Scientist: The target is a DUF402 domain-containing protein from Cohnella, possibly just one domain of it: MENADTRTFTEHAIKYDGTKKSYPCVRLRQSGDELVLLHKVREAFCMKQGDEELCIPAGAYTVAYYWLDRPYNAYYWLNPEGVYLGTYFNLVERTVVTDDAVTFHDMIVDVLAMPDGSYVVLDEEELPSPMPEFEGGSVERHLKALTDSISDTMRYLDRETYRLIASGSIR

The starting design is an 84-residue minibinder: MRRPRYREVRVRVRIYDDGVLLEELEFEARGRHVRLLKRLNRDGEEKTVFAYLSIDEDGELVYSELYRFDEDGEVAFEVEVFPL

In silico complex, binder last:
Amino acid sequence: MENADTRTFTEHAIKYDGTKKSYPCVRLRQSGDELVLLHKVREAFCMKQGDEELCIPAGAYTVAYYWLDRPYNAYYWLNPEGVYLGTYFNLVERTVVTDDAVTFHDMIVDVLAMPDGSYVVLDEEELPSPMPEFEGGSVERHLKALTDSISDTMRYLDRETYRLIASGSIR
Amino acid sequence: MRRPRYREVRVRVRIYDDGVLLEELEFEARGRHVRLLKRLNRDGEEKTVFAYLSIDEDGELVYSELYRFDEDGEVAFEVEVFPL
Repeated sequence: MENADTRTFTEHAIKYDGTKKSYPCVRLRQSGDELVLLHKVREAFCMKQGDEELCIPAGAYTVAYYWLDRPYNAYYWLNPEGVYLGTYFNLVERTVVTDDAVTFHDMIVDVLAMPDGSYVVLDEEELPSPMPEFEGGSVERHLKALTDSISDTMRYLDRETYRLIASGSIR
Repeated sequence: MRRPRYREVRVRVRIYDDGVLLEELEFEARGRHVRLLKRLNRDGEEKTVFAYLSIDEDGELVYSELYRFDEDGEVAFEVEVFPL
């Protein structure tokens, strides 16, 4: 399996409207159908839904998990001191990994897992049609699959991120 | 029944090895579960810790646990929680 190395690796996020956002990352691990990248937050930002708000400071670590066989990926955030801040799940399709990049297609709806163990669904109001009809209902099914398993997934991400820290892959 | 949302708190964590302070951290947090994943290095010895804290809706510490994979030895910590 390839180890984390110093080669530049790129995330390409294709938004639903076709625009492309690209971010340089460090590849931490690639094994089977899973890829793990690291990038640092350059500018602080906040996400809001209703009365819930999560702010991610500049310098936070994004430990990003991608799966070839899942309709989502995950951004696991730690602040610079190692405190867990929350996890952002993008619903996606067509995740493709090459030697120097990962590309995925953003399906508008996202899930924010809060530090208290709860989650909120983001951007549902941006859908061009009701969710049961959007993309033939696939996004609704994928959202349900994610939220039904979110506790198990968070335990997996906690454990794997710990392992990456303990091995020295995350400084 | 009538439960307020979780308060924002300031958390202070001090980690000791046999009475000697290795690390002191302060940070703000909100919610029932606070997790700290930290690599510590003192005098060339590396330790990784996973600290798990449970904080109630009034901002009081209910439970804390420090866990270390891959090594044995005594590491203690002190946790103080200050409601904001």

Which site are we looking at?

Colleague: The target's helical stretch from M154 to S167, with nearby strands and the loops around V83 and P115. Every structure and binding outcome here is computed, and none is measured.

Scientist: In the first round, is the binder mutation R35Y harmful or helpful to the complex?

Colleague: Harmful, by prediction. It replaces a positive charge on the binder's third strand with an aromatic ring. Neither version settles reliably on the target, so contacts can't explain the drop. We keep the starting design.

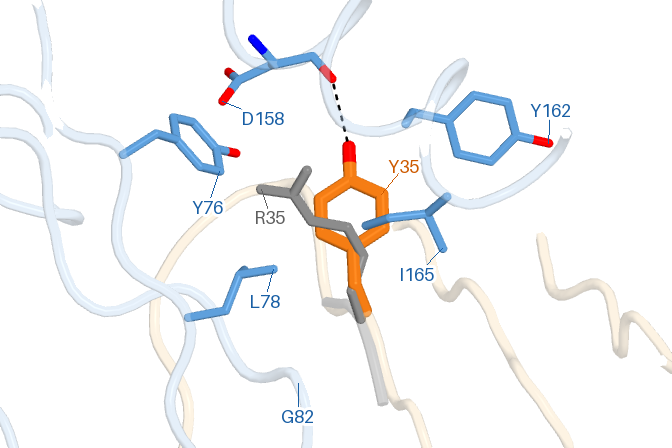
R35Y near target Y76, D158 and Y162, with the old binder laid onto the new pose, the old side chain gray, the new one orange and target residues blue. Only one of the repeated predictions is pictured each time, with dashes for its possible hydrogen bonds; the description keeps to bonds found in a majority of the models.

Scientist: Is R32G+H33P+F69L bad news for binding?

Colleague: No, good news: predicted binding rises, and a defined pose appears. Binder P33, on the third strand, rests against target P115 and D116. Loop residue L69 lies against target Y162 and makes a backbone hydrogen bond to it, while G32 has no lasting contact. The credit can't be divided here, and all three enter the running best.

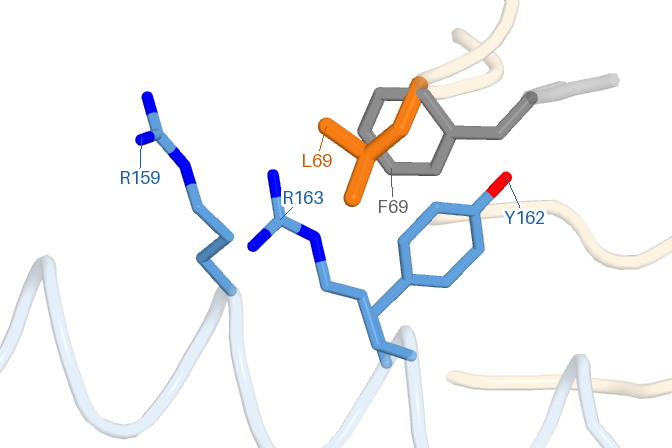
F69L beside target R159, Y162 and R163.

Scientist: Does P4R+L69F reduce binding?

Colleague: No, it greatly increases predicted binding, and both carry forward. Binder loop position 4 stays off the target either way. The restored F69 keeps the Y162 contacts and also reaches target R159, while binder D70 gains a salt bridge to target R163. The larger ring may fit better, though this round doesn't isolate it.

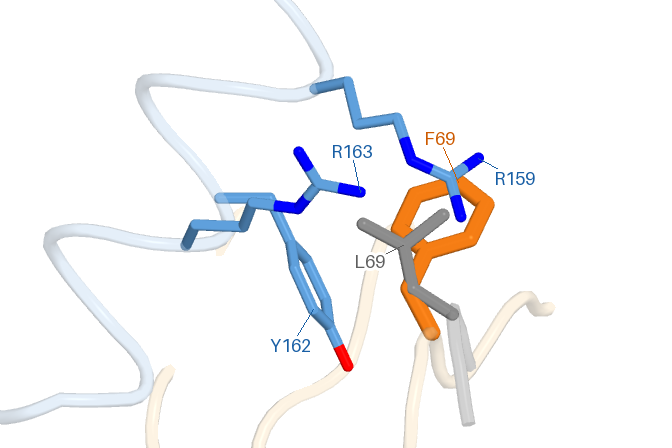
L69F with target R159, Y162 and R163.

Scientist: Does P33V harm or help the complex?

Colleague: It helps, in the prediction, and joins the running best. In this pose the proline touches only target D116, whereas valine also covers P115, although binder R35 loses contact with target D158. Valine favors strands and restores a backbone NH, which may suit this position.

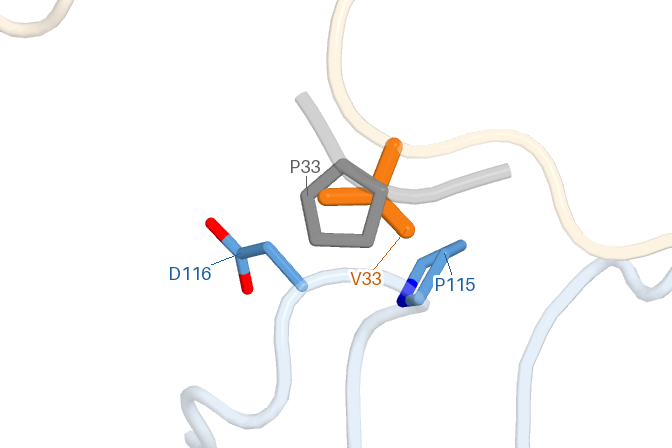
P33V next to target P115 and D116.

Scientist: Is G31P bad news, then?

Colleague: Yes, predicted binding suffers, so G31 stays. Neither residue holds a contact from this binder loop, but binder R3 loses its salt bridge to target E52. Proline's rigidity may disturb the loop, though the contacts say little.

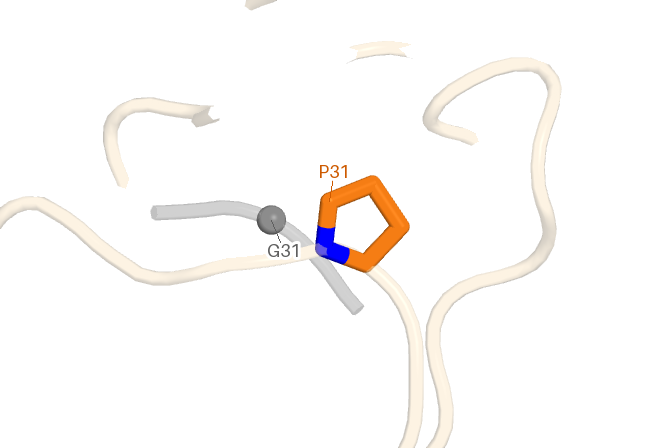
G31P, with no target residue close enough to draw.

Scientist: Does F69L on its own reduce binding?

Colleague: Yes, predicted binding falls sharply, and we keep F69. Leucine holds target Y162 but misses R159. Binder T48 gains contact with target I165, but binder D70 loses its salt bridges to R159 and R163, and E71 its hydrogen bond to Y162. The ring probably positions the whole loop against the helix, so the earlier triple likely succeeded despite its leucine.

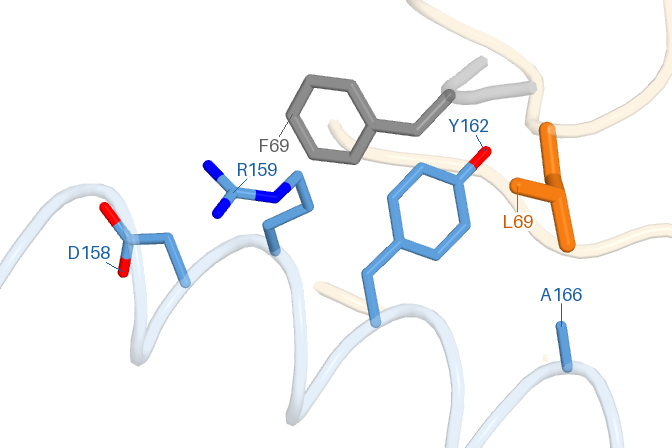
F69L among target D158, R159, Y162 and A166.

Scientist: Harmful or helpful: V33H+K38E+L66V?

Colleague: Very harmful, as modelled, and none is kept. Binder H33 hydrogen-bonds to the backbone of target D116 but lets go of P115. E38 loses the lysine's light touch on target E81 and I165, and strand position 66 stays off the target. The pose shifts: binder R35 loses its backbone pairing with target Y84 and approaches R155, a like charge. No single mutation can be blamed.

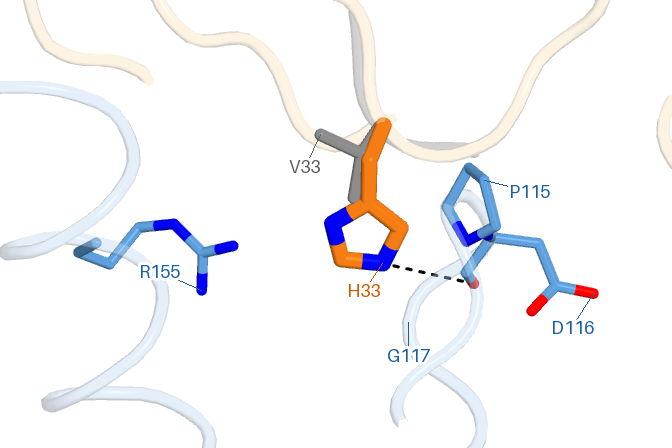
V33H with target P115, D116, G117 and R155, the old binder laid onto the new pose.

Scientist: Is R3A+V33Y+R68H bad news for binding?

Colleague: Yes, predicted binding suffers badly, and the running best stands. Binder A3 gives up the arginine's contacts with target D51 and E52. Y33 only grazes the target's P115 loop, and H68, like the arginine before it, just brushes target Y162. New contacts form elsewhere, but binder F69 loses R159 and D70 its salt bridges, which may matter more.

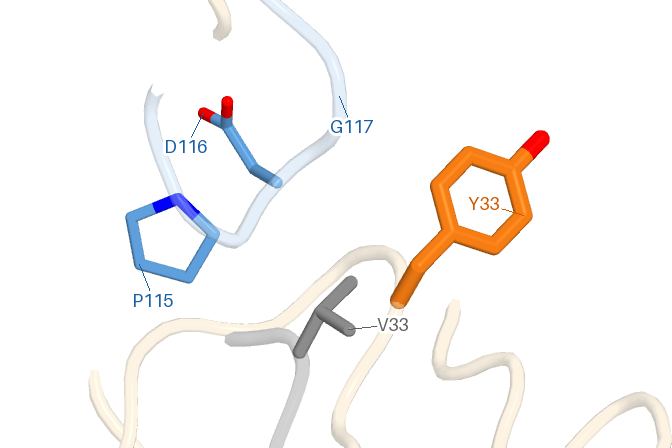
V33Y near target P115, D116 and G117.

Scientist: Does F50P+E71D reduce binding?

Colleague: Yes, drastically in the prediction, leaving no dependable pose, so both are dropped. In the running best, F50 on the fourth strand lies against target D158 and Y162, and E71 hydrogen-bonds to Y162. Proline removes a ring and can disrupt a strand, while aspartate has less reach. Either could contribute.

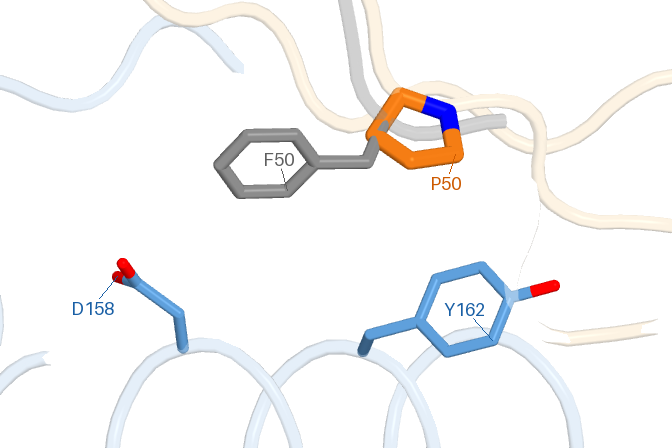
F50P by target D158 and Y162.

Scientist: Is K38A harmful or helpful?

Colleague: Strongly harmful, by prediction: the binder no longer finds a reliable position, so K38 stays. This third-strand lysine only skims target E81 and I165, which hardly explains such a loss. Its charge may complement E81, but that is an inference.

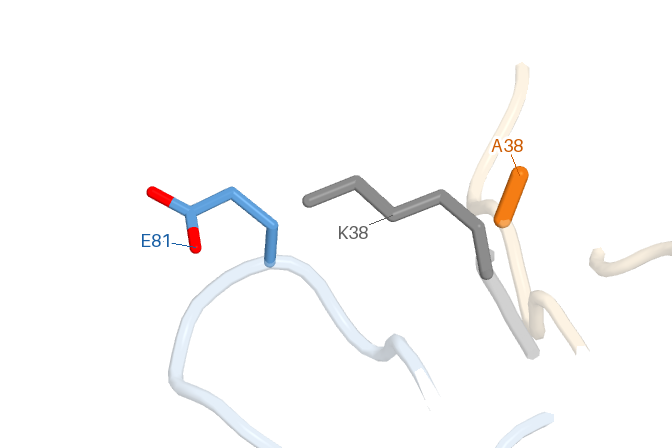
K38A near target E81.

Scientist: Is V33H+R39V bad news for the complex?

Colleague: Yes, predicted binding drops steeply and the pose becomes uncertain, so neither is kept. The pair replaces the valine lying on target P115 and D116 and shortens the third-strand side chain that reaches target I165. Their effects can't be separated.

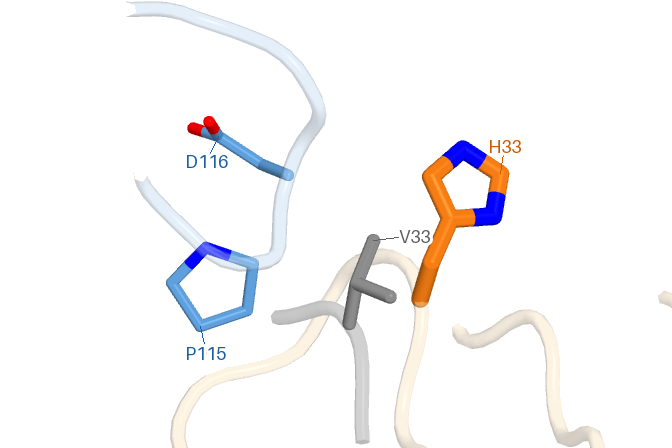
V33H beside target P115 and D116.

Scientist: Does R3F+L36H reduce binding?

Colleague: Yes, by a wide predicted margin, and both are discarded. Binder F3 loses the arginine's hold on target D51 and E52, and H36 loses the leucine's contact with target G82 and V83. The pose moves, costing binder L37 its contact with target T161 and D70 its salt bridges. Polar histidine may suit that nonpolar patch poorly, though it isn't tested alone.

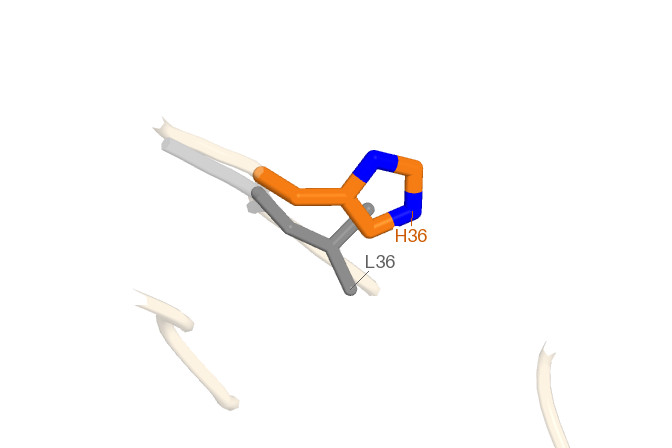
L36H, the old binder laid onto the new pose, with no target residue close enough to draw.

Scientist: Does E71V harm or help?

Colleague: It does substantial predicted harm, so E71 remains. Valine can't make the glutamate's hydrogen bond to target Y162. Binder F69 also slips off target R159, and D70 loses its bridges to R159 and R163. These loop residues seem to work as a unit.

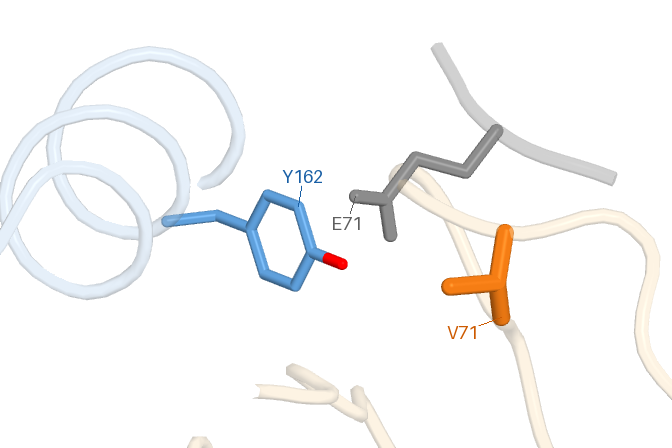
E71V near target Y162.

Scientist: Is A51V bad news for binding?

Colleague: No, predicted binding rises, and V51 joins the running best. Neither residue at this fourth-strand position has a lasting target contact. Binder R35 gains a hydrogen bond to the backbone of target P115, while the salt bridges from binder R3 to target E52 and binder D70 to target R159 disappear. Valine may steady the sheet, but the contacts don't establish why it helps.

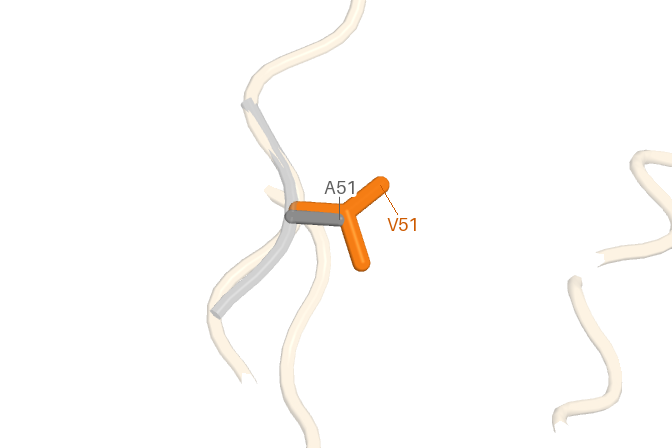
A51V, with no target residue close enough to draw.

Scientist: Does V33P+R35L+K38A reduce binding?

Colleague: Yes, severely in the prediction, with no trustworthy pose, so the running best stands. Binder R35 lies against target Y84 and pairs with its backbone, hydrogen-bonds to P115 and forms a salt bridge with D158. Leucine can't supply those polar side-chain bonds. But the contacts of V33 and K38 are also at stake, and K38A is already very costly alone.

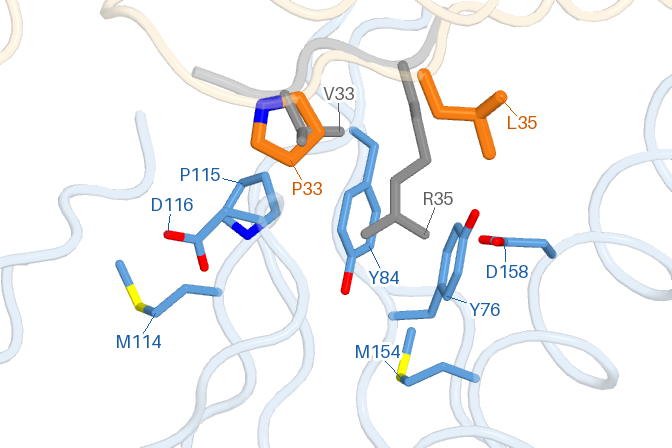
R35L and V33P near target Y84, P115, D116 and D158, the variant laid onto the earlier design's pose.

Scientist: Is V33P alone harmful or helpful?

Colleague: Harmful, as computed, so V33 stays. Proline keeps the contact with target D116 but loses P115. That mirrors the gain from P33V and supports valine as the better fit against this loop.

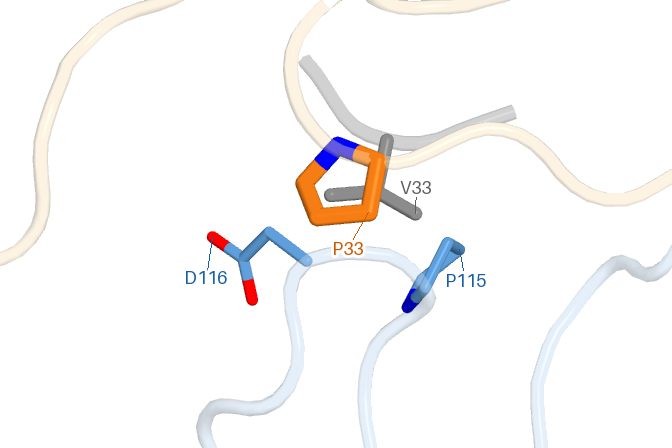
V33P against target P115 and D116.

Scientist: Is L36A bad news for binding?

Colleague: Yes, predicted binding suffers greatly, and L36 is retained. Alanine still touches target V83 but no longer covers G82. Glycine has no side chain, so the binder probably needs leucine's bulk to fill the space above it.

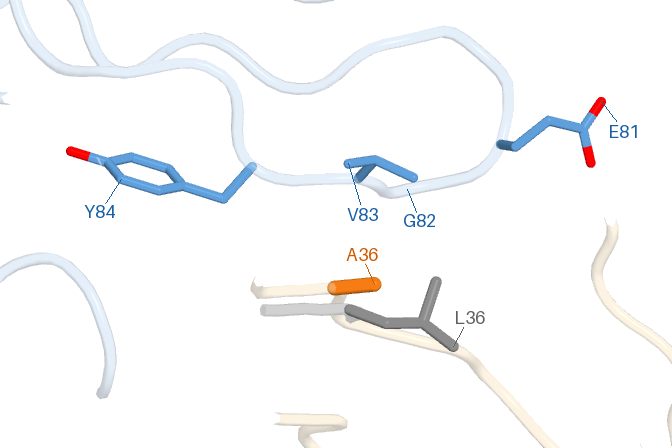
L36A beside target E81, G82, V83 and Y84.

Scientist: Which design is best overall?

Colleague: The one carrying P4R+R32G+H33V+A51V, which has a confident modelled interface and is predicted to bind far better than the start: MRRRRYREVRVRVRIYDDGVLLEELEFEARGGVVRLLKRLNRDGEEKTVFVYLSIDEDGELVYSELYRFDEDGEVAFEVEVFPL

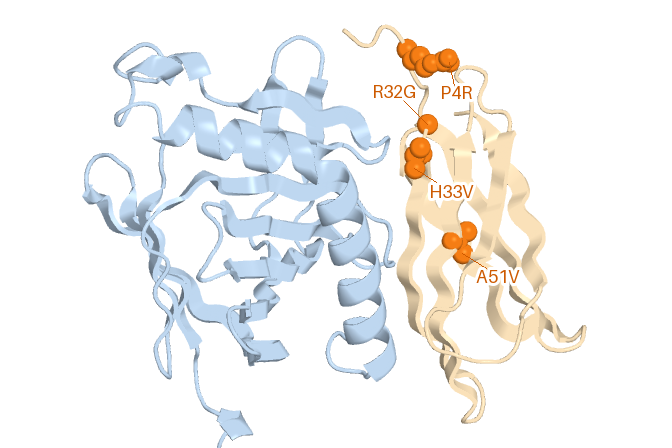
The whole final complex, target pale blue and binder pale orange, with side chains that differ from the start as orange spheres.

Scientist: So what does this target want from a binder?

Colleague: The predictions favor a strand that pairs backbone to backbone with target G82 and Y84, here through binder L37 and R35. Around it, they favor valine at 33 against target P115 and D116, arginine at 35 for target D158, and nonpolar bulk at 27 and 36 over target V83. Binder L37 and R39 cover target I165.

On the helix, they favor surrounding target Y162 with binder L37, T48 and the rings of F50 and F69, with acidic D70 meeting target R163. They also favor binder K38, E71 and V51, though none makes a firm contact in the final model.

They argue against shrinking binder L36, K38 or F69, putting valine at 71, and placing proline at 31 or 33. Above all, they disfavor changes that unsettle the third strand or loosen the binder's 69–71 loop from the target helix.